The target was a cystatin-A1-like protein from Hyloidea, a group of frogs. Its binding site comprised the end of a helix, the loop after it and the neighbouring strands.

Target: MCDVCTLGLACRAALTMESKVLLGGMGAEKPAIPEIQAVCDSVKTEFLKRCGVNAAKFEAVKYRQQVVAGMNYLVKVWLGGDEYCHVLIHEPLPCTGEKPSLGRYQLGKTEQDAMDCI

Starting antibody Fv: VH: EVQLVQSGAEVKKPGESLKISCKGSGYTSTNDIIGWVRQMPGKGLEWMGDININYSIITYSEKFKVQVTISADKSISTAYLQWSSLKASDTAMYYCAREGSPSPHSTVLYLQYWGQGTLVTVSS VL: DIVMTQTPLSLSVTPGQPASISCRSSQSVLFIEGENRLHWYLQKPGQSPQLLIYKASTRASGVPDRFSGSGSGTDFTLKISRVEAEDVGVYYCSQNFGLTTTFGQGTKVEIK

Predicted complex (target, then binder):
Amino acid sequence: MCDVCTLGLACRAALTMESKVLLGGMGAEKPAIPEIQAVCDSVKTEFLKRCGVNAAKFEAVKYRQQVVAGMNYLVKVWLGGDEYCHVLIHEPLPCTGEKPSLGRYQLGKTEQDAMDCI
Amino acid sequence: EVQLVQSGAEVKKPGESLKISCKGSGYTSTNDIIGWVRQMPGKGLEWMGDININYSIITYSEKFKVQVTISADKSISTAYLQWSSLKASDTAMYYCAREGSPSPHSTVLYLQYWGQGTLVTVSS
Amino acid sequence: DIVMTQTPLSLSVTPGQPASISCRSSQSVLFIEGENRLHWYLQKPGQSPQLLIYKASTRASGVPDRFSGSGSGTDFTLKISRVEAEDVGVYYCSQNFGLTTTFGQGTKVEIK
């Protein structure tokens, strides 16, 4: 079920055990920059494999971020045509030597959909 | 009902090629990821790799990357595991498994549905 | 690759008694929002493996509540509150933090 952050819009009515995640503590939306595109590119193969979408494009449009042990990015990604998705990506601290990893995602988004839950 | 049906047992000699199959049914195939797991006699489970059948996106375990080829035929919902030249050490049970996820928003994957296994015996 | 280490490798348990299996990963499998990418499987004698617990603590459909999983990050535990004859088999933990999956060595559970 979509949660309280959506003011009831786009919420599925179903109350399920597998809920969307509220993204408290995320900063404001910003236009994507080359560094964000690089983060998206690092998880593209995993995304295409796991989500099952044949995407013509994979271009970051805008993002929100949250400081953690590293950084979490919520990114609006353009897949071509009128198709967008929201993708949560974790970038660990550089000193760990670990690669960015793919978190939750939502398909079937529009350019105008807010990035306020996932 | 989700089902994975694997090809039958094989008895082979070293140096021979082999291609075994895993056919899925009972689910919508828009996101169909099939993994392969080896179990040597008396040993534990080893993940070999997986494939998203719809897009032929393959991930290999580093151990198996140069030893086997994973492929699929989307039109018949079938994944394949293939050797170009078998070794006696390839003697094992091979399982396929369809990966599941707790929700459509999650990237967590686990081996939710398993085939019956294909026993491959390679002896000189 | 992330190495998964199980202890003990073998358990012999009196029916009705508890059992506990430890799984340690070589690096954290804790993901965004507290999501542990750690799962447990049971392979009963002569059968294919079956999913038992996913995301460290969530029981798969049809799994009795005498099975429970706990832990986070690198240290995980599977507990069986009262072992029954049908629980005999080999238990495996696994992780899928990134693109790959690895299994622990397995813990064989027997009735004595």

All structures and binding changes below were computational predictions, not laboratory observations. Binder residues carry H: (heavy chain) or L: (light chain), and unprefixed residues are the target's. Numbering is sequential along each chain. Each mutant was built on and compared with the current lead, initially the starting Fv.

## Mutant 1

In H:His105Gln + L:Arg37His, the outgoing histidine had touched Lys20 and Gln106 and hydrogen-bonded to the Tyr105 backbone. The arginine had bonded to the Leu102 backbone, close to the like-charged Arg50. Predicted binding held, and the current lead stayed. H:Gln105 kept the backbone pairing with Tyr105, while L:His37 made no lasting contact. Reduced charge repulsion may have offset the lost bonds.

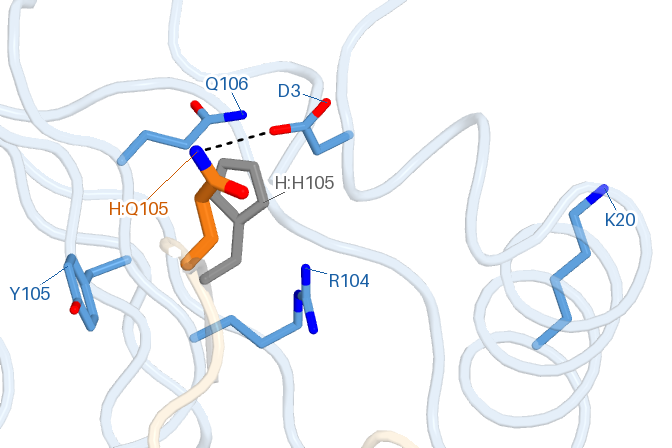
H:His105Gln, old side chain gray and new orange, with target Lys20, Tyr105 and Gln106 in blue. Only one of the repeated predictions is pictured each time, with dashes for its possible hydrogen bonds; some don't hold up in repeat predictions, and the text doesn't count them.

## Mutant 2

H:Pro102Asn + L:Gln27Tyr changed residues that had only grazed Glu18 and Glu98, respectively. The pair weakened predicted affinity and was dropped. The complex could not be modelled reliably, so contacts offered no explanation.

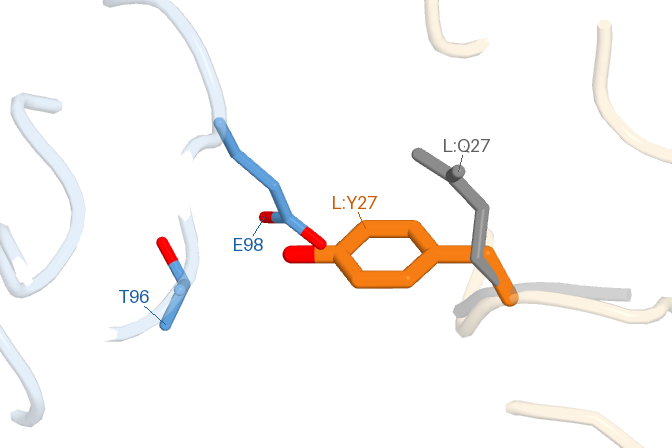
L:Gln27Tyr overlaid on the current lead's pose, near Thr96 and Glu98.

## Mutant 3

L:Phe31Tyr + L:Gly98Ile altered a ring lying against His90 and Ser101 to Gly103, and a glycine whose backbone bonded to Arg50. The combination severely hindered modelled binding and was discarded. No dependable pose emerged. A branched side chain might have crowded Arg50, but the two mutations were not separated.

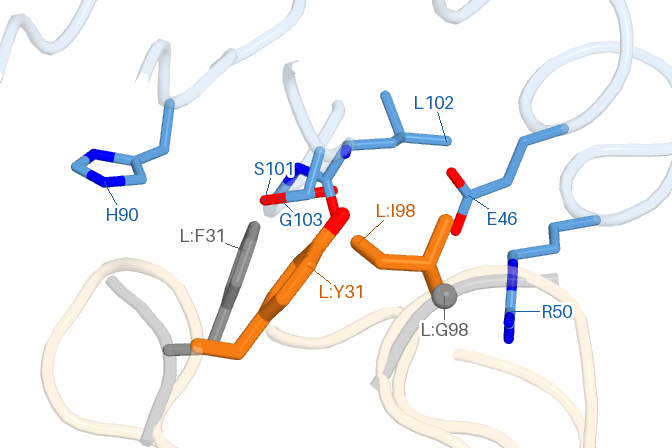
L:Phe31Tyr + L:Gly98Ile overlaid on the current lead's pose, near Arg50, His90 and Leu102.

## Mutant 4

L:Ile32Leu reshaped a CDR-L1 side chain that had rested on Asn72 and Leu88. Introducing it left predicted binding intact, and the current lead remained. Leucine retained Leu88 but not Asn72, and L:Phe31 picked up Ile89, apparently an even trade.

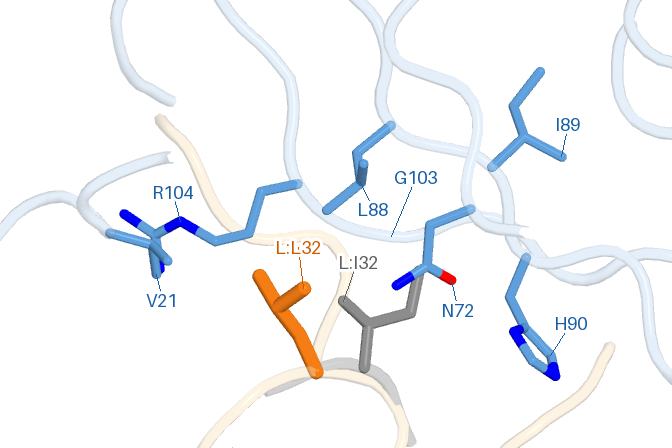
L:Ile32Leu beside Asn72, Leu88 and Ile89.

## Mutant 5

H:Tyr55Val + H:Pro102Asp replaced the proline near Glu18 and a CDR-H2 tyrosine that had covered Gly52 to Asn54, bonding to the backbones of both. Computed binding was about the same, and the pair was not kept. Valine covered that loop without the hydrogen bonds, suggesting they added little. The aspartate found no steady partner.

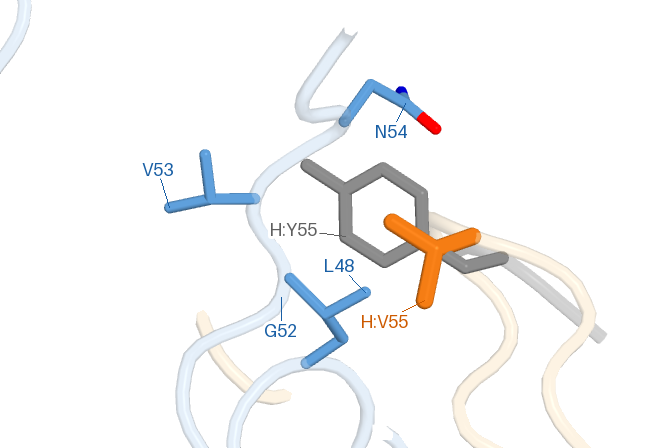
H:Tyr55Val against Gly52, Val53 and Asn54.

## Mutant 6

H:Tyr55Val alone removed the same loop-binding tyrosine. It left predicted affinity as it was, and the starting Fv remained the current lead. Valine again lay against Gly52 to Asn54. By inference, H:Pro102Asp had also been roughly neutral.

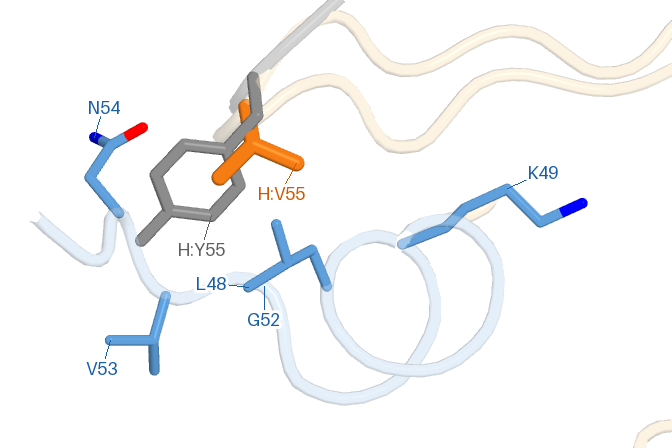
H:Tyr55Val with Lys49 and the Gly52 to Asn54 loop.

## Mutant 7

H:Thr107Ala + L:Ile32Leu changed the isoleucine on Asn72 and Leu88 along with a CDR-H3 threonine. That threonine had sat among Arg50, Leu102, Gly103 and Tyr105, bonding to the Leu102 and Gly103 backbones. The pair helped predicted binding and became the current lead.

H:Ala107 kept the backbone bond to Arg50 and the packing against Leu102, while L:Leu32 met His90. Since the leucine alone had been neutral, alanine probably drove the gain. A smaller, nonpolar side chain may have fitted more easily between helix and strand.

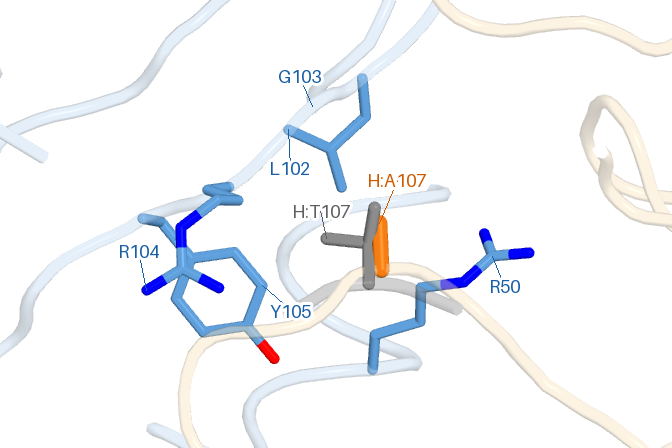
H:Thr107Ala among Arg50, Leu102, Gly103 and Tyr105.

## Mutant 8

In L:Phe31Tyr + L:Lys55Glu, the phenylalanine had lain across Leu88, His90, Leu102 and Gly103, whereas the CDR-L2 lysine had no stable contact. Introducing both raised modelled binding, and they were carried forward. Tyrosine kept the ring's partners and added Ser101. The glutamate stayed clear of the target, though its charge may have suited a site bearing Lys49, Arg50 and Arg104. Neither could be credited alone, but the result pointed to L:Gly98Ile as the likelier problem in mutant 3.

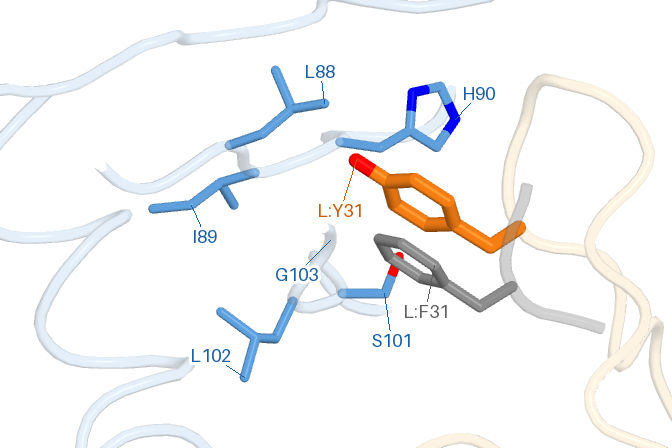
L:Phe31Tyr over Leu88, His90 and Ser101 to Gly103.

## Mutant 9

H:His105Trp enlarged the CDR-H3 residue that had bonded to the Tyr105 backbone through both main chain and side chain. Predicted binding worsened, and the mutation was set aside. Tryptophan preserved the main-chain pairing and leaned on Arg104, but lost the side-chain bond. Its bulk may have fitted this strand poorly.

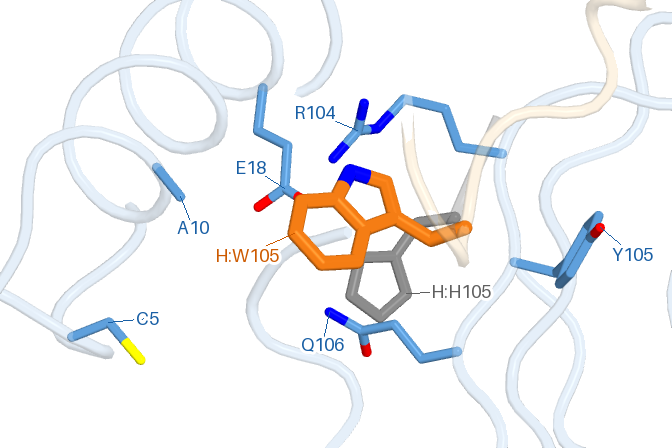
H:His105Trp alongside Arg104, Tyr105 and Gln106.

## Mutant 10

H:Tyr55Val returned on the updated current lead, where the tyrosine still covered Gly52 to Asn54 but bonded only to Gly52. It improved computed affinity and was adopted. Valine touched the same loop residues as in its neutral appearances, so its contacts did not explain the difference. Possibly the tyrosine now had less to lose.

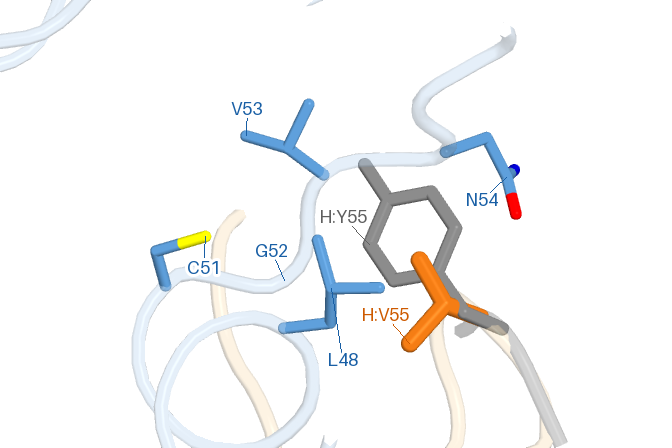
H:Tyr55Val near Cys51, Gly52, Val53 and Asn54.

## Mutant 11

H:Asn31Tyr + H:Ser106Arg replaced a CDR-H1 asparagine bonded to the Arg50 backbone and a CDR-H3 serine that had brushed Tyr105. The pair hindered predicted binding and was not retained. The pose shifted, with tyrosine lying on Arg50 and Cys51 without the hydrogen bond, and L:Leu99 leaving Thr45 and Lys49. The new arginine pressed against Arg104. Charge repulsion, the lost bonds or both could have been responsible.

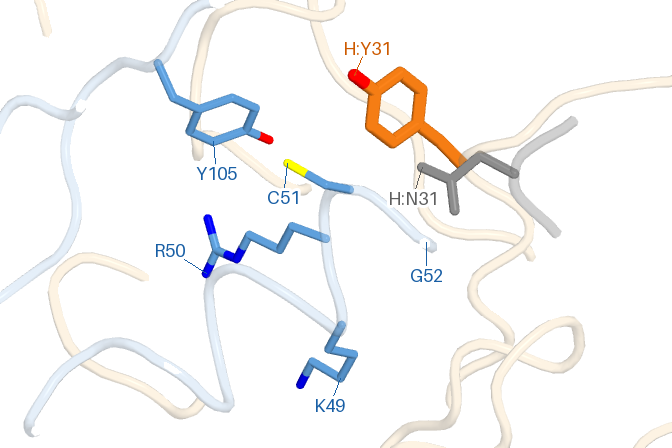
H:Asn31Tyr beside Arg50, Cys51 and Gly52.

## Mutant 12

H:His105Val + H:Leu109Asp exchanged the histidine paired with Tyr105 and a CDR-H3 leucine resting on Arg50. Introducing them sharply lowered modelled binding, so the current lead stood. Both new residues barely reached the target, and the Tyr105 bonds disappeared. Aspartate formed no salt bridge with Arg50, suggesting that nonpolar packing served better there, although either mutation could have dominated the loss.

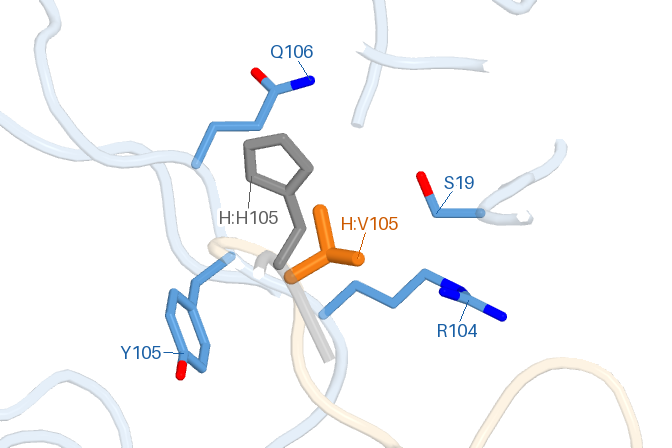
H:His105Val near Arg104, Tyr105 and Gln106.

## Mutant 13

H:Ala107Asp changed the alanine that had touched Leu102 and bonded through its backbone to Arg50. Predicted binding worsened greatly, and alanine stayed. Aspartate kept those contacts and reached Gly103, but L:Leu99 lost Thr45 and Lys49. The likely cost was confining a carboxylate near backbone carbonyls with no salt bridge to compensate.

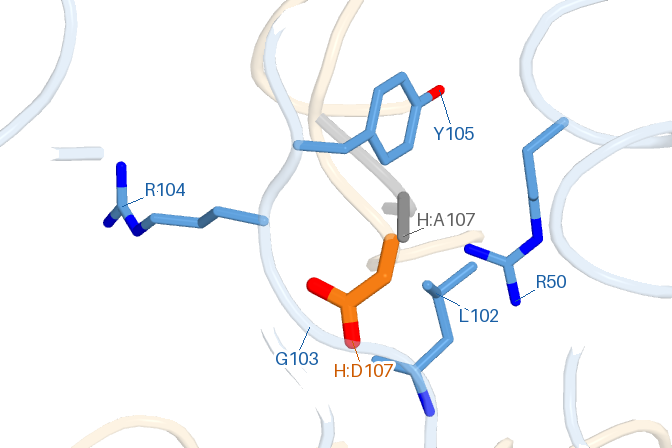
H:Ala107Asp among Arg50, Leu102 and Gly103.

## Mutant 14

L:Tyr31His + L:Leu32Asn replaced the ring spanning Leu88, His90 and Ser101 to Gly103, plus the leucine on His90. The pair strongly weakened predicted affinity and was rejected. Histidine hydrogen-bonded to Ser101 and the Leu102 backbone, while asparagine bonded to Asn72 and still touched His90. These bonds, formed in competition with water, probably could not repay the loss of broad aromatic packing.

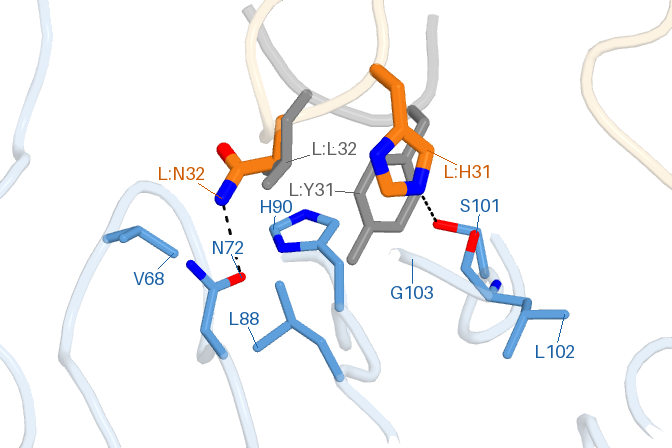
L:Tyr31His + L:Leu32Asn with Asn72, His90, Ser101 and Leu102.

## Final design

Mutant 10 was the best overall, carrying H:Tyr55Val + H:Thr107Ala + L:Phe31Tyr + L:Ile32Leu + L:Lys55Glu. It was predicted to bind far better than the starting Fv, with a confidently modelled interface.

Sequence: VH: EVQLVQSGAEVKKPGESLKISCKGSGYTSTNDIIGWVRQMPGKGLEWMGDININVSIITYSEKFKVQVTISADKSISTAYLQWSSLKASDTAMYYCAREGSPSPHSAVLYLQYWGQGTLVTVSS VL: DIVMTQTPLSLSVTPGQPASISCRSSQSVLYLEGENRLHWYLQKPGQSPQLLIYEASTRASGVPDRFSGSGSGTDFTLKISRVEAEDVGVYYCSQNFGLTTTFGQGTKVEIK

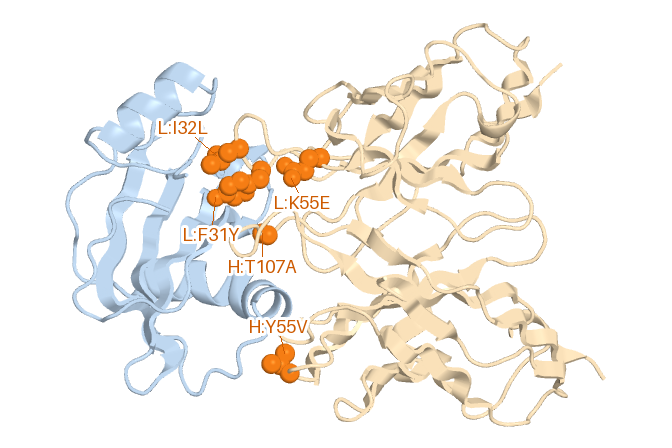
The final complex, with the target pale blue, the binder pale orange and the mutated side chains as orange spheres.

## What the predictions favored

At the helix, the predictions favored surrounding Lys49 and Arg50. Lys49 took a salt bridge from H:Asp50, hydrogen bonds from H:Asn52 and H:Thr59, and packing from H:Ile57. Arg50 was held by H:Asn31, L:Asn96, the backbones of H:Ala107 and L:Gly98, and nonpolar H:Leu109. L:Leu99 covered Thr45 and Glu46, and a compact valine at H:55 sufficed for the following loop.

Along the strands, they favored a small, uncharged residue at H:107, a broad aromatic ring at L:31 and an aliphatic neighbour at L:32. H:105 did best when paired with the Tyr105 backbone through a mid-sized polar residue: histidine, or possibly glutamine. Glutamate at L:55 may have contributed from a distance.

The clearest things to avoid were aspartate at H:107 and tryptophan at H:105. Paired mutations also cautioned against bulk at L:98 or H:31, positive charge beside Arg104, valine at H:105, aspartate at H:109, and trading CDR-L1 packing for hydrogen bonds.